The starting design was an antibody Fv that sat against a TNase-like domain-containing protein from Burkholderiales, its heavy chain (HC) and light chain (LC) sharing a surface of loops and helices.

Target sequence: MRVIDGDTVAVLSADRKMTRCRLYGIDAPEKGQAYGEVSKKSLSDLAYRKVLDVRLTGTDRYGRAICRLLLDGVDINREQVARGMAWVYRRYSQDRAYFDAEAGARSQRLGLWAGTNPVPPWDFRRQ

Starting design: VH: EVQLVESGGGLVKPGGSLKLSCAASGFTLGLYYMSWVRQTPEKRLEWVAMIEDGDGKTYYPDSVKGRFTISRDNAKNTLYLQMSSLRSEDTAMYYCARSLATQLFTYWGQGTLVTVSS VL: DIQMTQSPASQSASLGESVTITCLASQTINSYLAWYQQKPGKSPQLLIYAASSLRDGVPSRFSGSGSGTKFSFKISSLQAEDFVSYYCQQSFEVPSTFGGGTKLEIK

In silico complex, binder last:
């Protein structure tokens, strides 16, 4: 398994096939954006070299797999948000738990919320 | 299948020492955060030790710090708790648990009983 | 250390009823609260994490809510197997600490 950034991993199945997964419902700070490397490290702490339950939720327009990652029945995508390491990506998520996790991280000023006026990754990409 | 099996509990006098073992199967122990959690006769739960994945940094509450040492042997896939200077309040069922970095205890063993009395 | 005050210590209810258990934290823990179920003679099992998120495979009759210092755990439509013990746990800071537990008994 390889962590590519704060919302993207390459996972290795038991038959040694690599699949690149974008994490469902979240959007992490970009490479070069504030907290980008911290977000990547957070995902690594949660998921690197663990045996995960990888659940395909769909594919994007470019054929990339969109996944929920579970470790021991715990949603890692949500835990990234709860730690202040990713935004909820509203176009993909209607899960109230993700919005609650984001609200909690904001109120506690965790991770990316510690700064003033954090810029969402989708806005950063338009700069 | 993930399994955790504790052993090494027993009766020990105050001031004594005891080493608990937790044999892990179905996963590589050194790749996960691992903890010891105890349950007193009054049914209170208390976390008592944690070891990180990778380099194995360890953490303890003040109640056991300096007396308890968590360790592992990756070749044997086994977690240990070395307990010394035992007190009557250390009497408990000791569980080994697999945890996330966020201190969620997701798989538990069956426990091993430690009784500290004269 | 963060003290978790869980209430009630015991609760009686009938099959099909709903019950609510409360945990109070001595300081804010934001949403870093978990709920565990413990059957007699068994180890605790994680049901809810992050205050309101069900662990995969946990029946939807279990729910959690709250943030900051006050948290609730609810079981809707009680089943016979639900009459066991429940514990809250803060996972906000080291040392992680547990509430005193609630034993749920059938009337």
């Amino acid at each position: 398994m390889r962590v590519i950034d704060g919302d993207t991993v390459a996972v290795l199945s038991a038959d040694r096939k690599m699949t690149r997964c974008r994490l469902y419902g979240i959007d992490a700070p970009e490479k070069g954006q504030a907290y980008g490397e911290v977000s990547k490290k957070s995902l690594s702490d949660l998921a690197y070299r663990k045996v995960l339950d990888v659940r395909l939720t769909g594919t994007d327009r470019y054929g990339r797999a969109i996944c929920r990652l579970l470790l021991d029945g715990v949603d890692i995508n949500r835990e990234q948000v709860a730690r202040g390491m990713a935004w909820v990506y509203r176009r993909y998520s209607q899960d109230r738990a993700y919005f609650d996790a984001e609200a909690g991280a904001r109120s506690q000023r965790l991770g990316l919320w510690a700064g003033t006026n954090p810029v969402p990754p989708w806005d950063f990409r338009r700069q | 299948e993930v399994q955790l099996v504790e052993s090494g509990g027993g009766l020990v006098k105050p001031g004594g020492s005891l080493k608990l073992s937790c044999a892990a199967s179905g996963f590589t122990l050194g790749l996960y955060y691992m903890s010891w959690v105890r349950q007193t006769p009054e049914k209170r739960l208390e976390w008592v030790a944690m070891i990180e994945d990778g380099d194995g940094k360890t953490y303890y509450p003040d109640s056991v710090k300096g007396r308890f040492t968590i360790s592992r042997d990756n070749a044997k896939n086994t977690l240990y708790l070395q307990m010394s200077s035992l007190r009557s309040e250390d009497t408990a069922m000791y569980y080994c648990a697999r945890s996330l970095a966020t201190q969620l205890f997701t798989y538990w063993g069956q426990g091993t009983l430690v009784t500290v009395s004269s | 250390d963060i003290q978790m005050t869980q209430s009630p210590a015991s609760q009686s209810a009938s099959l099909g009823e709903s019950v609510t258990i409360t945990c109070l934290a001595s300081q804010t823990i934001n949403s870093y609260l978990a709920w565990y179920q413990q059957k007699p003679g068994k180890s605790p099992q994680l049901l809810i994490y992050a205050a309101s998120s069900l662990r995969d495979g946990v029946p939807s009759r279990f729910s959690g809510s709250g943030s900051g210092t006050k948290f609730s755990f609810k079981i809707s439509s009680l089943q016979a197997e639900d009459f066991v013990s429940y514990y809250c746990q803060q996972s906000f800071e080291v040392p992680s600490t547990f509430g005193g537990g609630t034993k749920l008994e059938i009337k």

Numbering is sequential along each chain, and residues without an HC or LC prefix are the target's. CDR-H1 and CDR-H2 met the target around R49 and K50, CDR-H3 and CDR-L2 flanked its L71 to D75 loop, and CDR-L1 and CDR-L3 reached Q108. All structures and binding changes were computed by prediction, not measured.

The first variant combined HC L31->D, HC Y32->F, LC Y49->F and LC D56->G. The two CDR-H1 residues had touched target R49, K50 and V51, framework LC Y49 had hydrogen-bonded to the D75 backbone, and LC D56 had paired with target R55. The predicted verdict was greatly reduced binding. No reliable pose emerged, and the blame could not be divided among the edits.

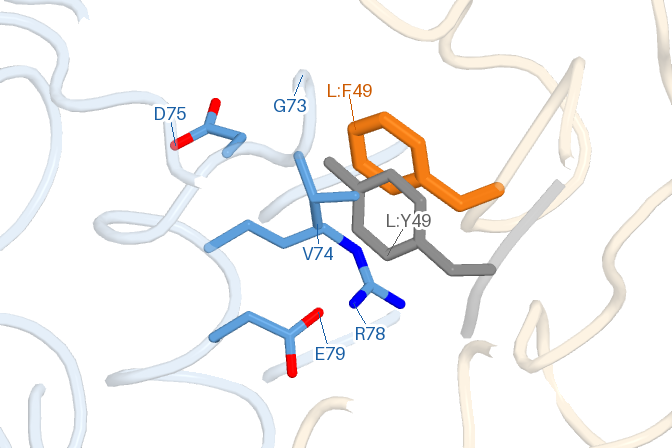
LC Y49->F beside target V74, D75 and E79, with the old side chain gray, the new one orange and target residues blue. The close-ups each come from a single predicted structure, whose polar contacts are dashed; only those that persist from model to model count as bonds in the text.

HC Y32->D and LC A50->Q replaced a ring lying against target K50 and a small CDR-L2 residue against R78. Where these edits were made, predicted affinity fell steeply. The complex could not be placed with confidence; loss of the ring and crowding near R78 were both possible causes.

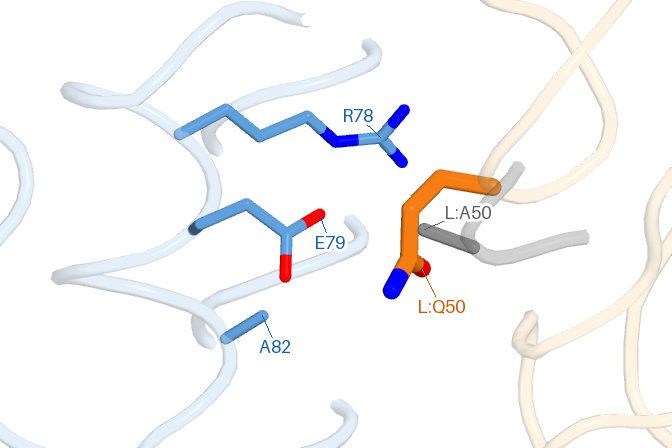
LC A50->Q near target R78, E79 and A82.

HC D53->E lengthened a CDR-H2 acid paired with target K50, while LC S53->R replaced a CDR-L2 hydrogen bond to R78. The pair was a loss for predicted binding. The glutamate kept its salt bridge but approached target D45, and the arginine paired with D75 and D95 but neared R68. Like-charge repulsion may have outweighed the new pairings.

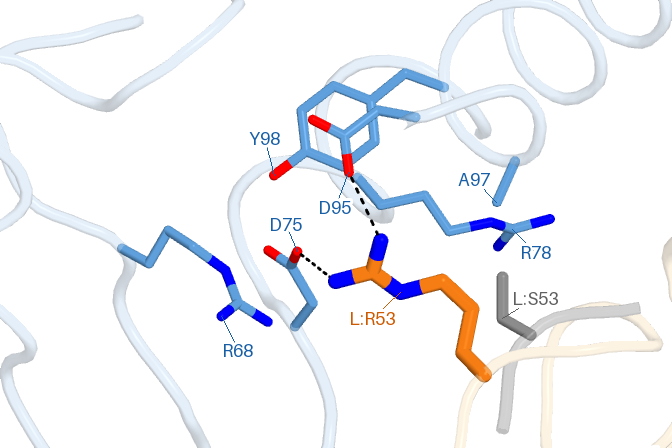
LC S53->R among target R68, D75, R78 and D95.

Next came HC T28->S, HC L31->D, HC A101->L and LC V94->I. HC L31 had rested on target R49 and HC A101, in CDR-H3, had grazed D45 and R83; the others made no lasting contact. The computed verdict was improved binding, and all four were carried forward. HC D31 formed a salt bridge with R49 and HC L101 packed against E79, although HC L104 left V74 and LC Y32 lost its hydrogen bond to A82. Charge pairing and a better-filled interface plausibly helped, but neither was isolated.

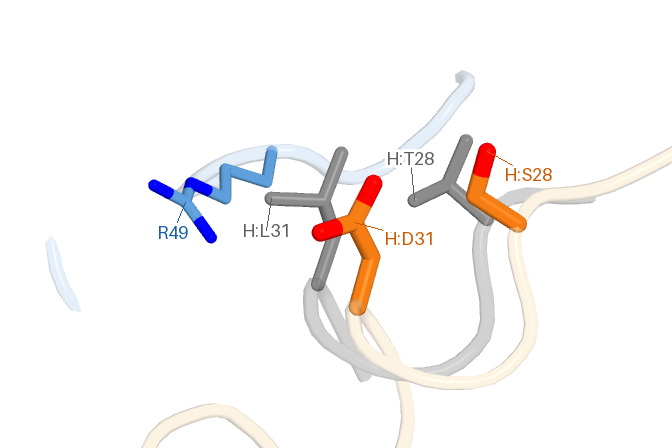
HC L31->D and HC T28->S with target R49.

HC Y32->E and LC Y49->L removed two tyrosines, which had packed against target K50 and V74 and hydrogen-bonded to the backbones of V51 and D75. With these edits, modelled affinity dropped far below that of the best design so far. No dependable pose remained, perhaps because neither replacement could reproduce a flat ring tipped with a hydroxyl.

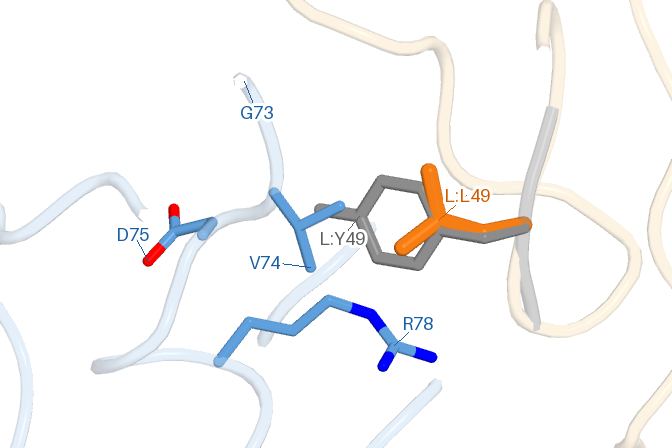
LC Y49->L laid onto the earlier design's pose, beside target V74 and D75.

Another variant made HC L101->K, HC T106->H, LC N30->L and LC R55->S. The first residue had packed against target E79, and the others had hydrogen-bonded to D72, Q108 and the D72 backbone, respectively. The set was a large loss for predicted binding. It gave no trustworthy pose, possibly because several polar anchors were disturbed together.

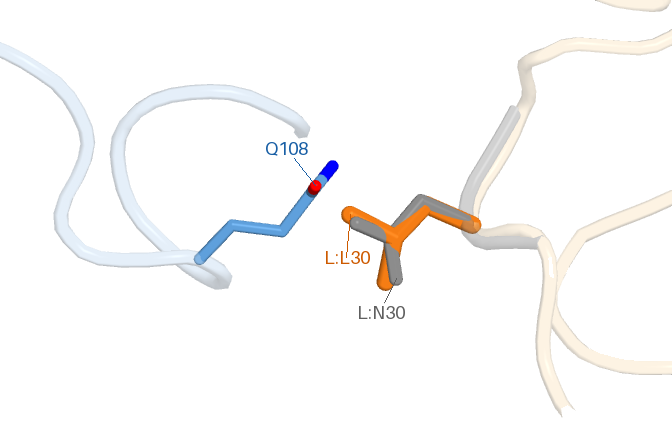
LC N30->L laid onto the earlier design's pose, beside target Q108.

HC D31->E, HC Y32->W, HC L100->F and HC L101->Q altered contacts with target R49, K50 and V51, L71 and V74, and E79, in that order. The modelled verdict was reduced binding. The glutamate and phenylalanine kept their partners, but the tryptophan reached L71 and D72 without the V51 hydrogen bond. The glutamine no longer packed on E79, and HC D53 lost its bridge to K50. The larger rings may have shifted the fit.

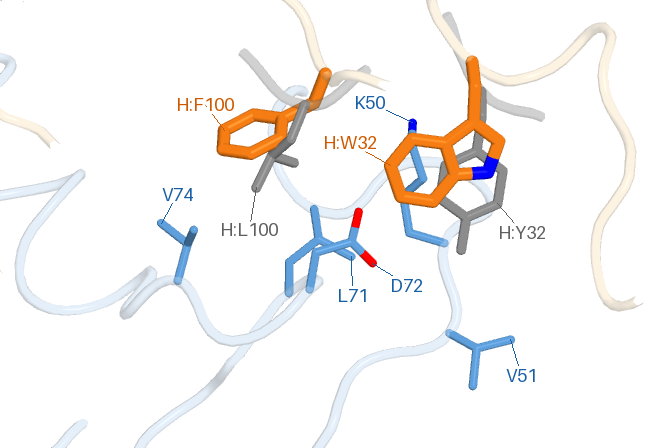
HC L100->F and HC Y32->W with target K50, V51, L71, D72 and V74.

LC Y49->F was then made alone, removing only the hydroxyl from the tyrosine that touched target V74 and D75. Where this edit was made, predicted affinity slipped. The ring still packed against both residues, so the missing hydrogen bond to the D75 backbone was the likely cost.

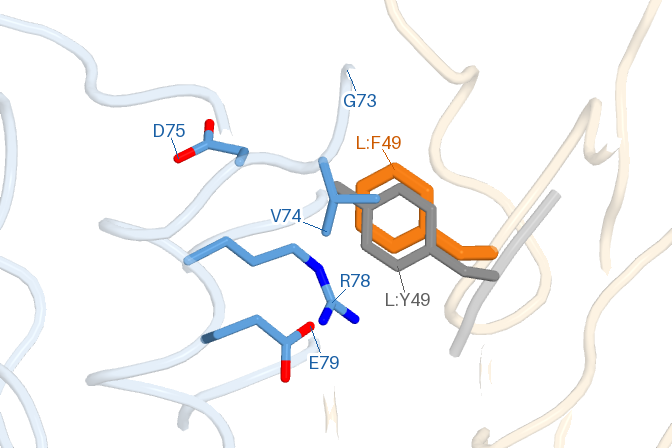
LC Y49->F with target V74, D75, R78 and E79.

HC D53->S removed the acid paired with target K50. The edit was roughly binding-neutral in the prediction and was not kept. Serine made no lasting contact, suggesting that the salt bridge had contributed little, as is common when water competes for both charges.

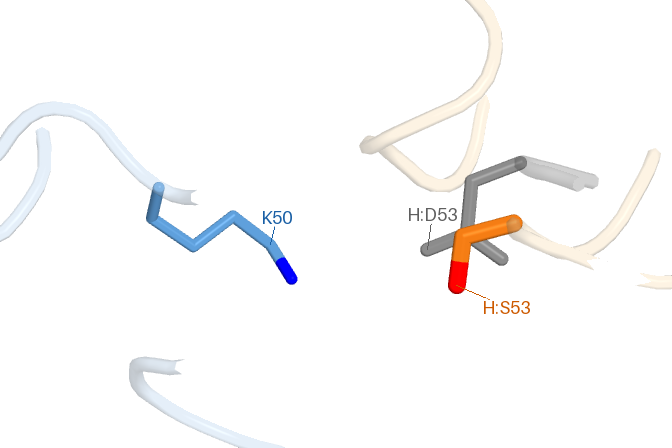
HC D53->S near target K50.

HC L29->V changed a CDR-H1 residue with no steady contact, and HC L100->P replaced a CDR-H3 leucine resting on target L71 and V74. The predicted verdict was improved binding, and both were retained. The valine stayed clear of the target, while the proline packed against L71 and D72. Proline restricts the backbone and may have steadied CDR-H3, though its share was not separated from the valine's.

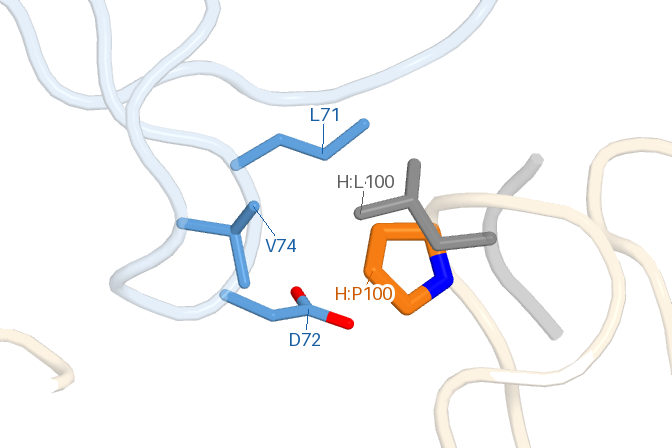
HC L100->P with target L71, D72 and V74.

HC D53->P again removed the partner of target K50, this time alongside HC Q103->L at a CDR-H3 position without stable contact. With this pair, computed affinity climbed, and the variant became the best design so far. Neither new residue touched the target steadily, so the contacts did not explain the gain; a change in loop shape was one possibility.

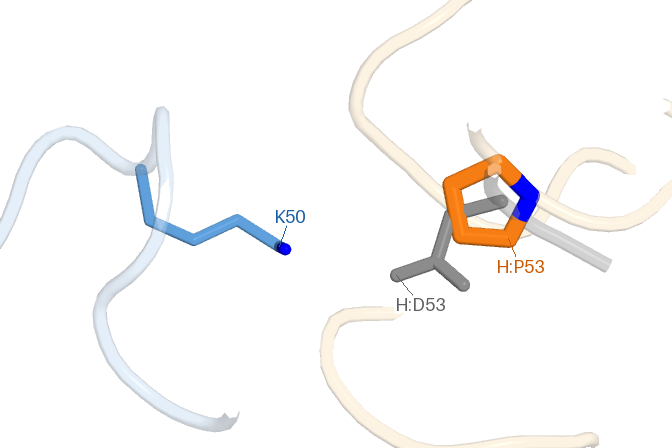
HC D53->P near target K50.

LC Y32->K replaced a CDR-L1 tyrosine that by then had no lasting hold on the target. It was a gain for predicted binding and was carried forward. The lysine made no steady contact either, leaving the cause unclear.

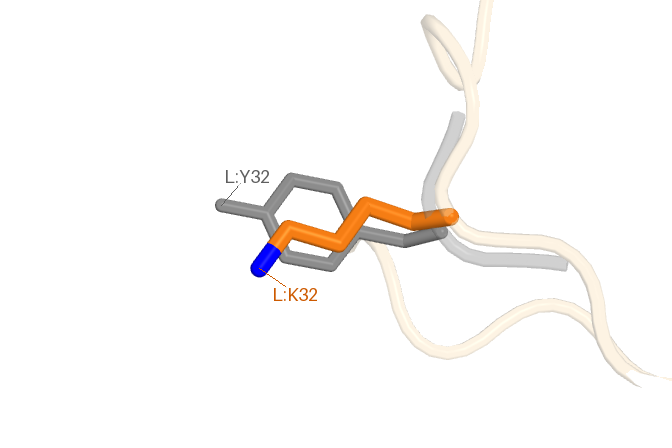
LC Y32->K, with no target residue close enough to be drawn.

LC R55->N shortened a CDR-L2 arginine that had hydrogen-bonded to the target's D72 backbone and lain against G73. The computed verdict was reduced binding. Asparagine only brushed D72, G73 and V74, and probably lacked the reach to keep the bond.

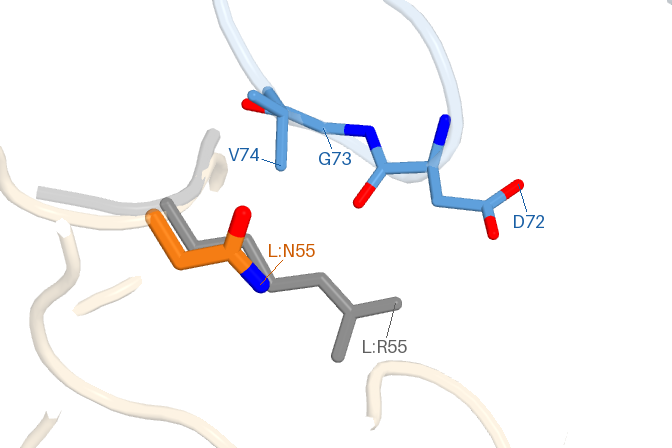
LC R55->N with target D72, G73 and V74.

HC L104->F and HC Y107->L changed two CDR-H3 residues, the first back in contact with target V74 and the second resting on D72. Where these edits were made, predicted affinity was about preserved, and they were not adopted. The phenylalanine kept V74, the leucine lost D72, and HC P100 traded D72 for V74. Either both positions were tolerant or the effects cancelled.

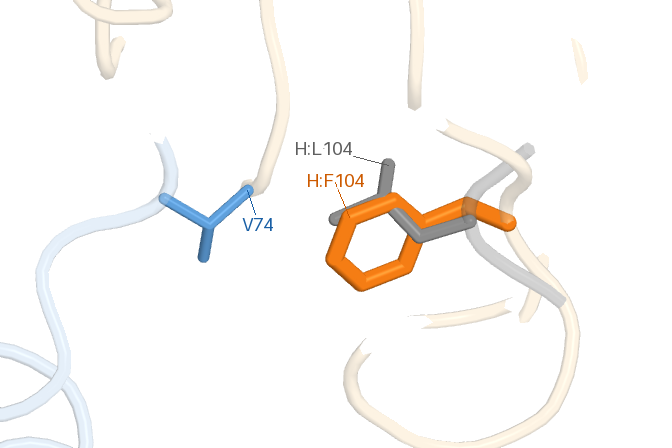
HC L104->F beside target V74.

HC L101->P and LC S52->R replaced the leucine against target E79 and a CDR-L2 serine that grazed D100. Together they were a loss for modelled binding. The proline touched V74 and E79, while the arginine paired with D100 but pressed against R96. Repulsion there, or a second consecutive proline in CDR-H3, may have been responsible.

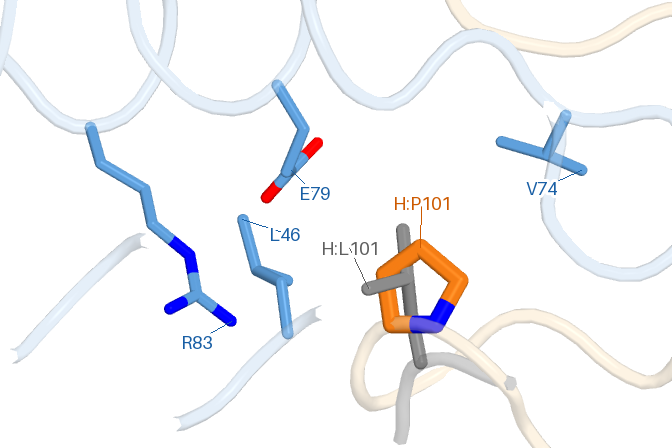
HC L101->P among target L46, V74, E79 and R83.

The best design overall was therefore the one completed by LC Y32->K. It also carried HC T28->S, L29->V, L31->D, D53->P, L100->P, A101->L and Q103->L, along with LC V94->I. It was predicted to bind far better than the start, through a confidently modelled interface.

Final design: VH: EVQLVESGGGLVKPGGSLKLSCAASGFSVGDYYMSWVRQTPEKRLEWVAMIEPGDGKTYYPDSVKGRFTISRDNAKNTLYLQMSSLRSEDTAMYYCARSPLTLLFTYWGQGTLVTVSS VL: DIQMTQSPASQSASLGESVTITCLASQTINSKLAWYQQKPGKSPQLLIYAASSLRDGVPSRFSGSGSGTKFSFKISSLQAEDFVSYYCQQSFEIPSTFGGGTKLEIK

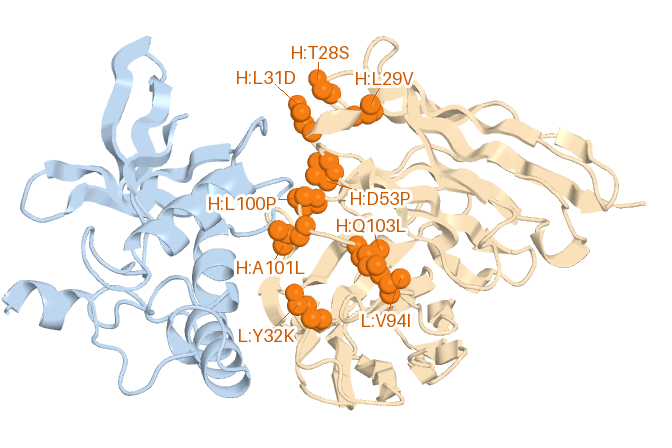
The whole final complex, with the target pale blue, the binder pale orange and side chains that differ from the start as orange spheres.

The predictions favored a binder that gripped the target's L71 to D75 loop. The clearest preferences, each tested alone, were for tyrosine at LC 49 and arginine at LC 55, both hydrogen-bonding to that loop's backbone. HC R98 and HC T106 supplied a charge and a hydrogen bond to D72, while nonpolar HC P100, L101 and L104 covered L71, E79 and V74. Around this core, the favored design kept HC Y32 on target K50, LC N30 on Q108, LC S53 on R78 and LC D56 on R55. HC D31 lay against R49, though its salt bridge did not persist, and no acid was needed at HC 53.

The predictions argued against removing the two backbone hydrogen bonds. More tentatively, since these edits came in groups, they disfavored replacing HC Y32, making HC 101 polar, and adding long charged side chains whose salt bridges brought them close to like charges on the target.